Designing a minibinder against EspC

The chemical problem at this site is how to cover a long strip of nonpolar helical surface that has polar and charged groups set along it. Leucines, isoleucines and alanines offer surface to bury, but the aspartates and other polar residues beside them need either water or a partner. Our target is the excreted virulence factor EspC from Micromonosporaceae, and our binder is a 63-residue miniprotein. Nothing here has been measured: all structures and effects on binding are computed.

The target sequence is: MTNSEPNSGTRLGADLYGLWRAGRDNLPTVAAVYSTAGDALDAAAVGVAGAFVRSGNLPGVPYGPAYQPWTELHDILAKICHDTADNIEATADALCVATVEYARADYEAASEFARLLEVNGEPKADIG

The starting binder is: QIRRPSGENGKVVPKETAEFLRERIDDFFERDRRGTGKSTDELINDLVLDLIAFNTPTISDYF

A model of the two together, with the target as the first chain:
């Protein structure tokens, strides 16, 4: 019984598991950072109007000239953060799907991939 | 958002993204097979960074 005779299938399965973990864990962790940053920007906007309403110096104009450009910048930055998070999540899902598709082409790879999912307690994504 | 995406167009990636992803996976296996001097973990990390960069927006796209 030799298992150091790693058909390319067993090594392929292990590599696919590593890539699957990147899609399951690493990329979503990055997406969460972007989503949190977007949420922080959204929260910061709550007090912004008050910060630009200076009572003293611009009668008849409730906000100074920096308010509109600041609001536009805030909106764009928050949208960038949220869109980036969404795109990374979609890419992460696609990576996971692709690893399963690769594994289906090679019986030994599929067996090793499934073994690693089970051994590591991962929710088995029998991705249809 | 708690939708079941089975069957599932809820998370359709753009064609560009799918093509980029396939290229990066193929390149990963090619480099791992040829022995680039990097470990498998390093190659996976490089792939992750490439995917993050691909999805990083250019600010001018939003103006």
């Amino acid at each position: 019984m030799t298992n150091s005779e790693p058909n390319s299938g067993t090594r392929l399965g292990a590599d696919l598991y590593g890539l699957w973990r990147a899609g399951r864990d690493n990329l979503p962790t990055v997406a969460a950072v972007y989503s949190t940053a977007g949420d922080a920007l959204d929260a910061a906007a709550v007090g912004v109007a008050g910060a630009f309403v200076r009572s003293g110096n611009l009668p008849g104009v409730p906000y100074g000239p920096a308010y509109q450009p600041w609001t536009e910048l805030h909106d764009i930055l928050a949208k960038i953060c949220h869109d980036t998070a969404d795109n990374i999540e979609a890419t992460a899902d696609a990576l996971c799907v692709a690893t399963v598709e690769y594994a289906r082409a090679d019986y030994e790879a599929a067996s090793e991939f499934a073994r690693l999912l089970e051994v590591n307690g991962e929710p088995k994504a029998d991705i249809g | 958002q708690i939708r079941r995406p089975s069957g599932e167009n809820g998370k359709v990636v753009p064609k560009e993204t799918a093509e980029f992803l396939r290229e990066r996976i193929d390149d990963f296996f090619e480099r791992d097979r040829r022995g680039t001097g990097k470990s498998t973990d390093e190659l996976i990390n490089d792939l992750v960074l490439d995917l993050i960069a691909f999805n990083t927006p250019t600010i001018s796209d939003y103006f």

In the starting model, the binder's first helix lays Leu21, Ile25, Phe28 and Phe29 across a patch that includes target Leu19, Leu95 and Tyr102. Its second helix continues the cover from Ile44 to Asn55, and its closing loop reaches target Ile76 and Ile80. We compare each candidate with the running best, initially this design. Substitutions always refer to the binder.

1. Ile44Val is predicted to weaken binding greatly. In the second helix, isoleucine reaches both Gly18 and Leu19 of the target, whereas valine, one carbon shorter, reaches only Gly18. Poorer nonpolar cover is a plausible cause, and a new hydrogen bond from binder Thr40 to target Asp15 does not make up for it.

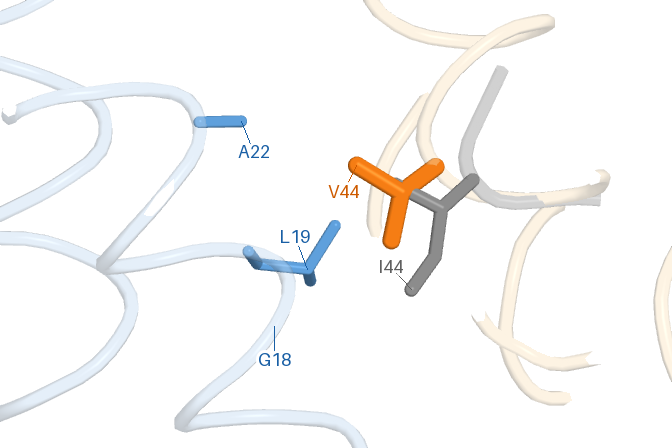
Ile44Val is shown with the old side chain in gray, the new one in orange, and target Gly18, Leu19 and Ala22 in blue. Only one of the repeated predictions is pictured each time, with dashes for its possible hydrogen bonds; a bond that most other predictions lack is treated as absent in the text.

2. With Val13Tyr + Phe28Glu + Ile52Met, predicted binding is sharply reduced. Originally, the loop valine meets target Ala90 and Ala94, the phenylalanine covers target Asp15 and Leu19, and the isoleucine meets target Leu27 and Val30. The variant cannot be placed reliably, so we have no new contacts to read. A glutamate beside an aspartate is suspect, but any of the substitutions could contribute.

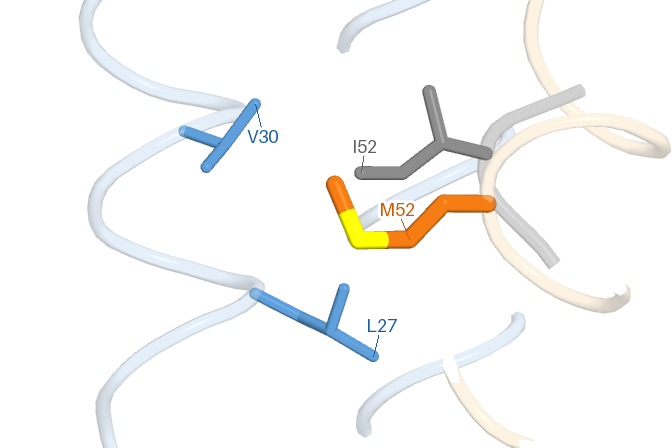
Ile52Met is shown with target Leu27 and Val30.

3. Leu47Met + Asn55Leu + Phe63Leu leaves predicted binding essentially unchanged. In the second helix, methionine keeps target Leu19 and adds Leu95, while binder Leu55 trades a hydrogen bond to target Thr91 for simple packing. The terminal leucine only grazes target Ile76. Gains and losses may cancel, and the starting design remains the running best.

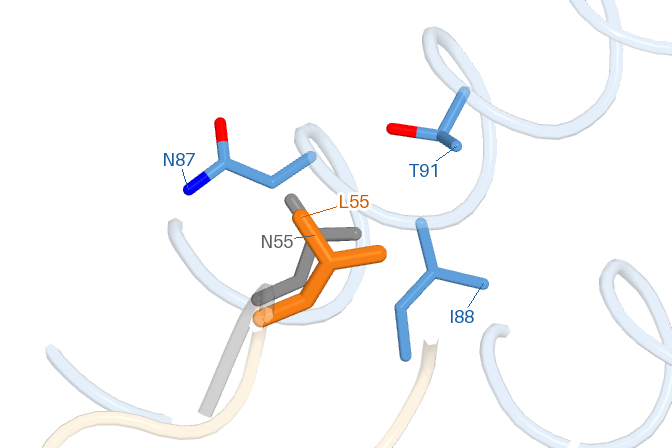
Asn55Leu appears beside target Asn87, Ile88 and Thr91.

4. Phe63Leu alone makes no appreciable difference to predicted binding. The last residue largely lets go of target Ile76, while binder Ile59 settles against target Leu77 and Ile80. The terminal ring seems dispensable, perhaps because its neighbour compensates. We stay with the starting design.

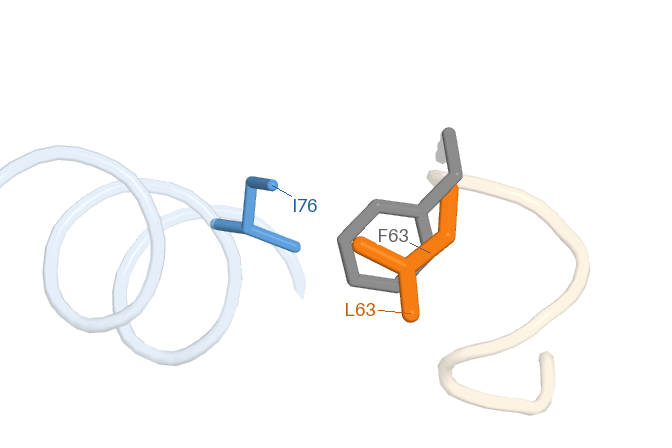
Phe63Leu is drawn with target Ile76.

5. Gly7Phe + Leu21Val + Phe63Leu is predicted to strengthen binding. In the opening loop, phenylalanine brushes target Val97 where glycine had no lasting partner. Valine keeps the first helix against target Ala94 and Leu95, and the terminal leucine again skims target Ile76. Binder Thr17, Ile25 and Leu47 gain contacts with target Thr91, Leu19 and Leu95 respectively, although other contacts lapse. The helices may seat better, but no single substitution can take the credit. All three enter the running best.

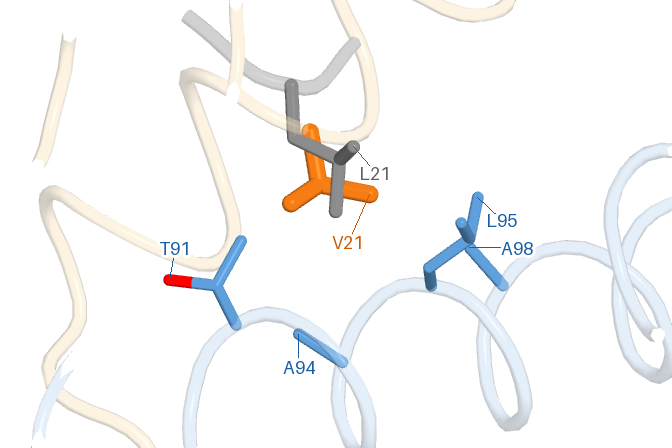
Leu21Val is shown among target Thr91, Ala94, Leu95 and Ala98.

6. Phe7Leu + Phe29Ser + Ile59Asn is predicted to impair binding severely, and no dependable complex emerges. The two loop residues had only glancing contacts, whereas binder Phe29 lay against target Leu12, Asp15, Leu16 and Leu19. Putting a small hydroxyl side chain on that leucine patch is the likeliest cause, though it is not isolated here.

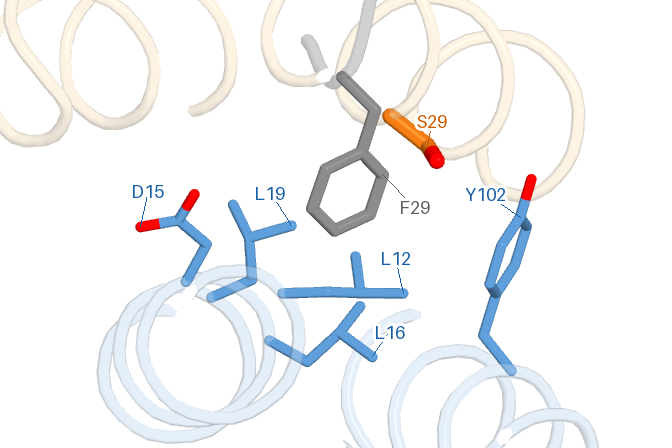
Phe29Ser is shown with target Leu12, Asp15, Leu16, Leu19 and Tyr102.

7. For Arg4Tyr + Asp32Tyr + Tyr62Trp, predicted binding is reduced. Binder Tyr4 finds new contacts at target Val100 and Arg104, and binder Tyr32 replaces an acid near target Asp15 with a hydrogen bond to target Arg11. In the closing loop, however, tryptophan keeps only target Ile80, giving up Lys79 and the hydrogen bond to Asp83. Losing the tyrosine hydroxyl may outweigh the gains, although the whole binder also moves.

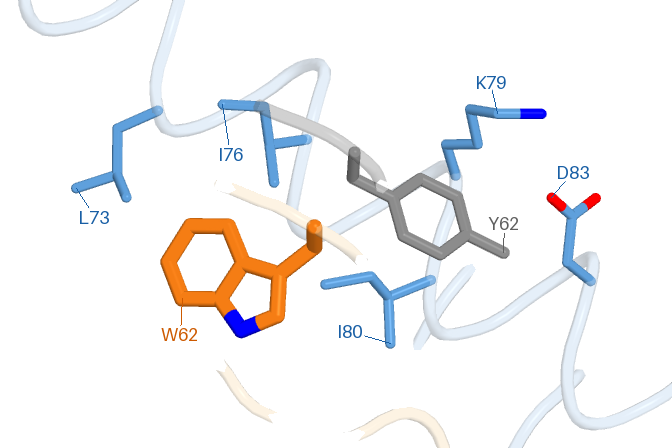
Tyr62Trp appears with target Leu73, Ile76, Lys79, Ile80 and Asp83.

8. Arg3Thr + Gly35Ser leaves predicted binding about level. Threonine gives up the arginine's salt bridge to target Asp126, and loop position 35 has no stable partner before or after. That salt bridge appears to be worth little, as is common for ion pairs exposed to water. Neither substitution is kept.

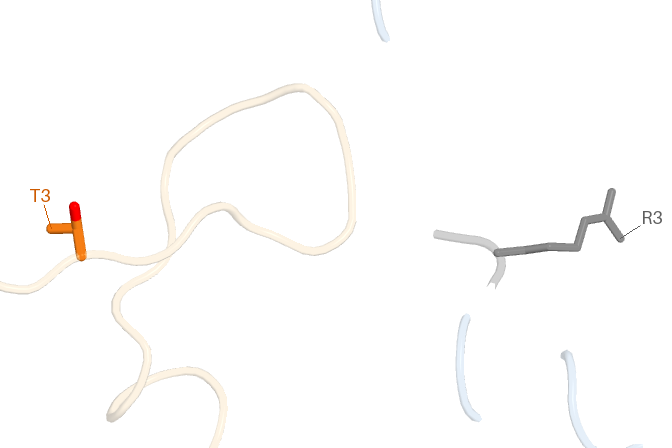
Arg3Thr is shown with the old binder laid onto the new pose and no target residue near enough to draw.

9. Arg22Lys + Pro57Ser has little effect on predicted binding. Lysine preserves the positive charge and the first helix's salt bridge to target Glu101. Serine loses the proline's contact with target Ile80, but binder Ile59 takes up that surface, which may explain the tolerance. The running best stands.

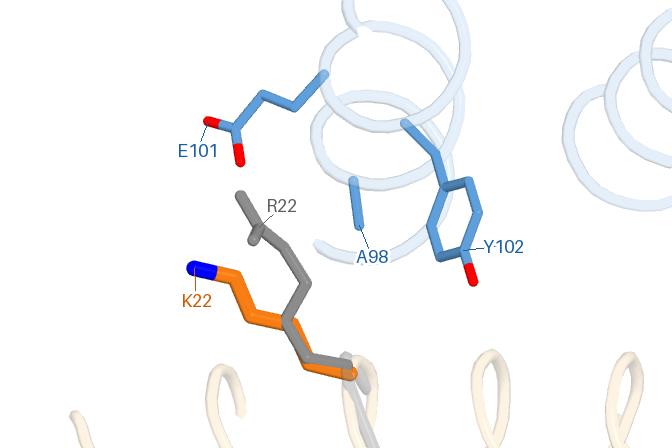
Arg22Lys is drawn beside target Ala98, Glu101 and Tyr102.

10. With Arg3Asp + Phe28Asp + Asp32Val, predicted binding is greatly reduced. None of the new side chains holds on to the target, and the binder shifts, losing contacts with target Leu27, Leu95 and Glu101. The salt bridge from binder Arg3 has already seemed expendable, so suspicion falls mainly on exchanging the ring over target Asp15 and Leu19 for a short acid.

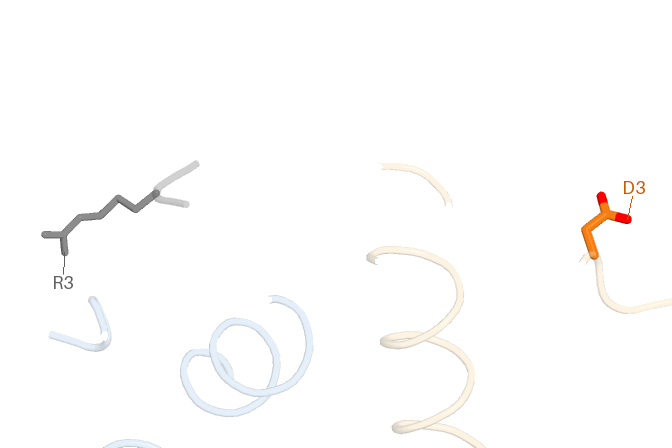
Arg3Asp is shown with the old binder overlaid on the new pose and no target residue within drawing range.

11. Val21Asn + Arg22Glu + Phe28Gln is predicted to weaken binding drastically. There is no trustworthy placement, so we reason from the old contacts. Polar amides replace the side chains covering target Ala94, Leu95 and Leu19, and an acid replaces the partner of target Glu101. Lost burial and charge repulsion could both contribute.

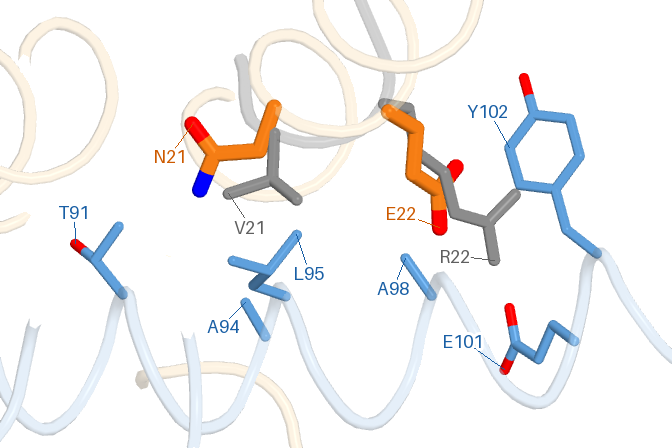
Val21Asn + Arg22Glu is shown with the variant laid onto the earlier design's pose, near target Thr91, Ala94, Leu95, Ala98, Glu101 and Tyr102.

12. Asp32Lys is predicted to improve binding. The aspartate in the first helix sat close to target Asp15, negative against negative. Lysine lies along that same residue and forms a salt bridge with it, and binder Val48 also gains contact with target Asn26. Here the substitution stands alone, and turning repulsion into attraction is the natural explanation. This becomes the running best.

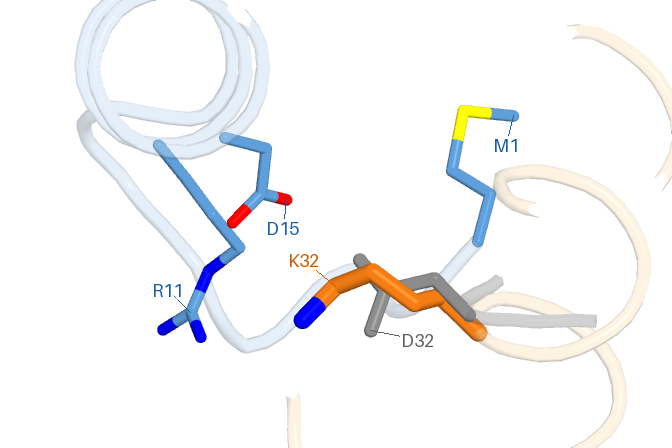
Asp32Lys appears with target Met1, Arg11 and Asp15.

13. After Phe29Met, predicted binding is roughly unchanged. The ring covered target Leu12, Asp15, Leu16 and Leu19, while methionine meets target Leu12 and Tyr102 as the binder repositions. A sizeable, flexible nonpolar side chain can apparently stand in for an aromatic one. We carry on with phenylalanine.

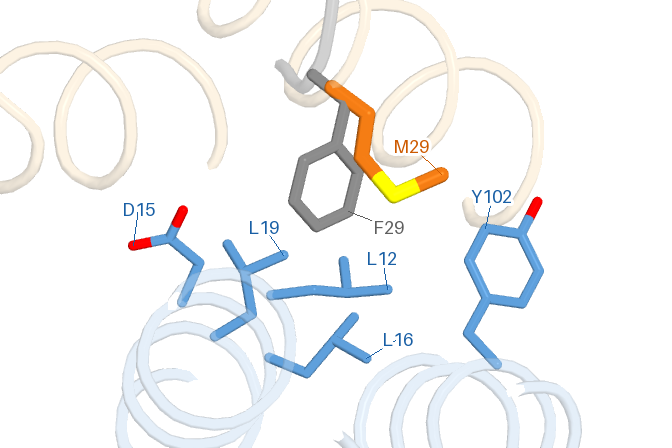
Phe29Met is shown with target Leu12, Asp15, Leu16, Leu19 and Tyr102.

14. Lys32Phe is predicted to impair binding heavily. The salt bridge to target Asp15 disappears, and the ring makes only marginal contact with target Arg11 and Asp15. This supports the idea that the charged edge of the site rewards a complementary charge more than nonpolar bulk.

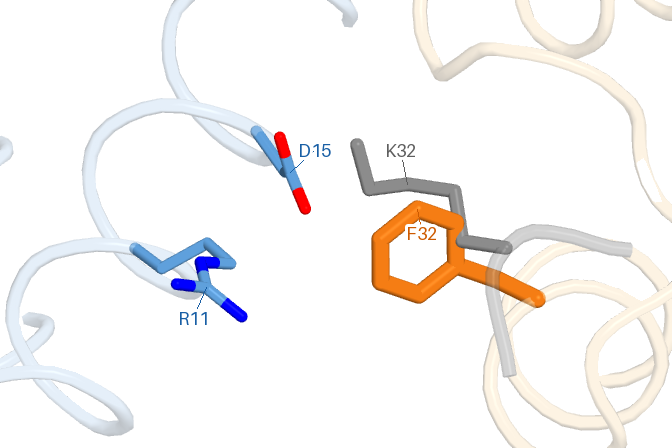
Lys32Phe is drawn beside target Arg11 and Asp15.

15. Gln1Asn + Arg4Met + Asp26Phe leaves predicted binding much as it was. Position 1 stays unengaged. Where arginine only brushed target Arg24, methionine nestles among target Val100, Arg104, Ala110 and Phe113. Meanwhile, the first helix loses the hydrogen bond from binder Asp26 to target Tyr102, along with its salt bridge to target Glu101. New loop packing may simply offset those losses, and the substitutions are not kept.

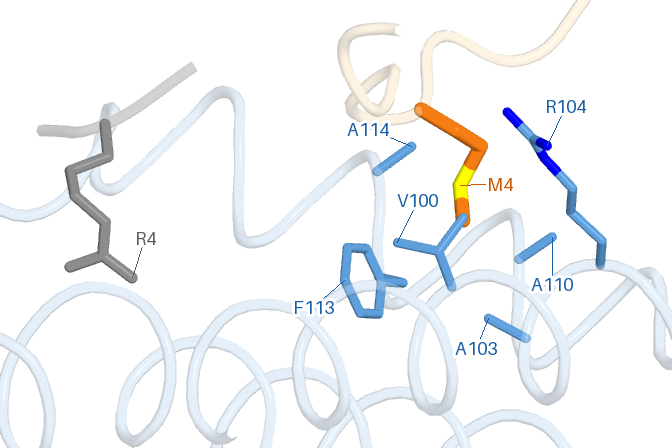
Arg4Met is shown near target Val100, Arg104, Ala110 and Phe113, with the old binder laid onto the new pose.

16. With Leu47Tyr, predicted binding is effectively unchanged. Tyrosine meets target Leu19 and Leu95 just as leucine did. The binder shifts, and its opening loop gains a backbone hydrogen bond to target Asn87 and a salt bridge to target Asp83, while its second helix loses contacts at target Asn26 and Leu27. The ring seems to be accommodated without net benefit, so leucine stays.

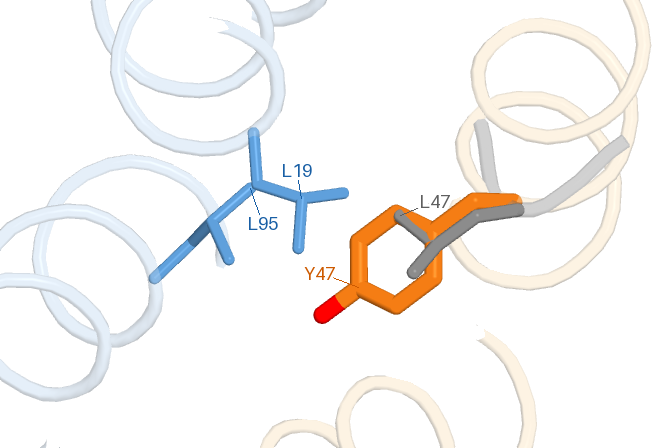
Leu47Tyr appears with target Leu19 and Leu95.

17. Asn55His + Tyr62Gln is predicted to weaken binding. Histidine preserves the asparagine's contacts, including the hydrogen bond to target Thr91, and adds one to the backbone of target Asn87. Glutamine loses the tyrosine's hold on target Lys79, Ile80 and Asp83. The contacts therefore point to position 62, although the paired substitutions leave room for doubt.

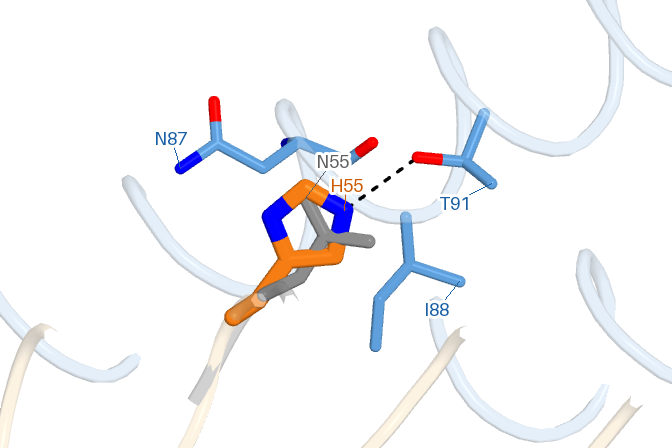
Asn55His is drawn with target Asn87, Ile88 and Thr91.

18. Arg4Gly scarcely alters predicted binding. The arginine only skimmed target Arg24, and glycine makes no lasting contact. This loop side chain appears to contribute little, and the running best is retained.

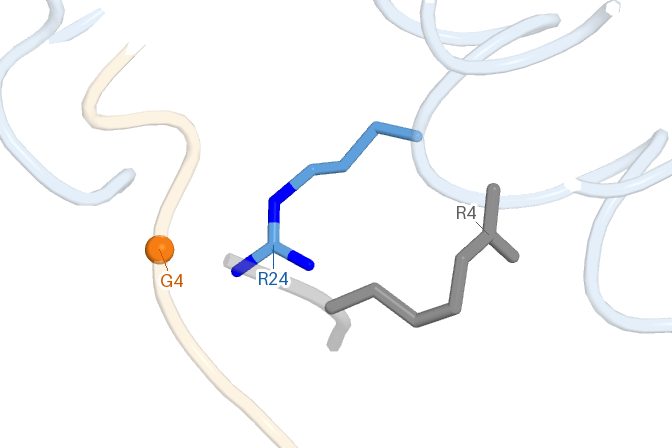
Arg4Gly is shown near target Arg24, with the old binder overlaid on the new pose.

19. With Ser6Gln + Leu47Val, predicted binding is improved. Glutamine loses the serine's faint contact with target Asp93, and valine keeps target Leu19 but gives up Leu95, so the local contacts do not explain the result. The binder shifts, letting the backbone of its Gly10 bond to target Asn87 and its Lys11 rest against target Asp83, though near the like charge of target Lys79. Reseating may help, but similar loop contacts brought no net gain with Leu47Tyr. Both substitutions are kept.

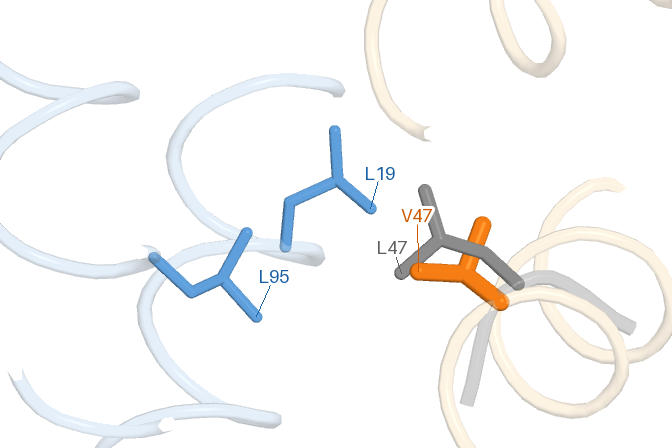
Leu47Val is shown beside target Leu19 and Leu95.

The best design overall is this last candidate, which differs from the start by Ser6Gln + Gly7Phe + Leu21Val + Asp32Lys + Leu47Val + Phe63Leu. Its predicted binding is greatly improved over the starting design, and its interface is modelled with confidence.

Its sequence is: QIRRPQFENGKVVPKETAEFVRERIDDFFERKRRGTGKSTDELINDVVLDLIAFNTPTISDYL

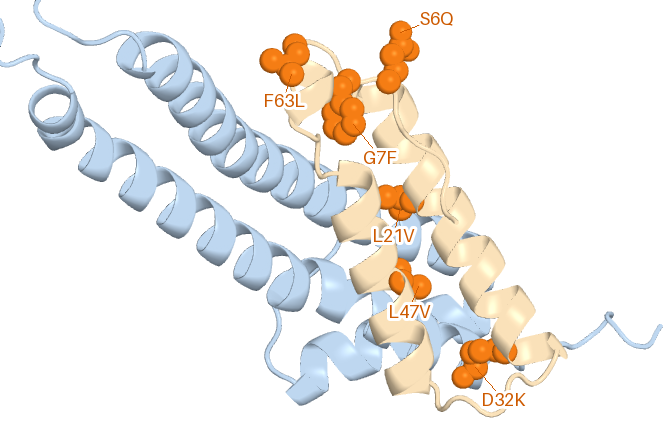
The whole final complex shows the target in pale blue and the binder in pale orange, with side chains that differ from the start as orange spheres.

So what does EspC want from a binder? The predictions favor a nonpolar face over target Leu12, Leu16, Leu19 and Leu95, supplied by binder Val21, Ile25, Phe28 and Phe29. Position 29 accepts methionine, but every candidate with a polar or acidic residue at 28 or 29 fares far worse, always in company with other substitutions. On the second helix, isoleucine is strongly preferred to valine at 44, while 47 accepts side chains from valine to tyrosine. Binder Leu51 and Ile52 extend the cover to target Leu27 and Val30, though neither is varied alone.

Around that face, the predictions favor matched polar groups. The clearest case is a lysine at binder position 32, facing target Asp15. Tyrosine appears to suit position 62, with its ring against target Ile80 and a hydrogen bond to target Asp83, and either arginine or lysine at 22 pairs with target Glu101. Binder positions 3, 4 and 63 are comparatively forgiving. For predicted binding, the things to avoid are polar groups on the leucine patch, an acid facing one of the target's acids, and added bulk that costs the binder its pairing with target Asp15 or Asp83.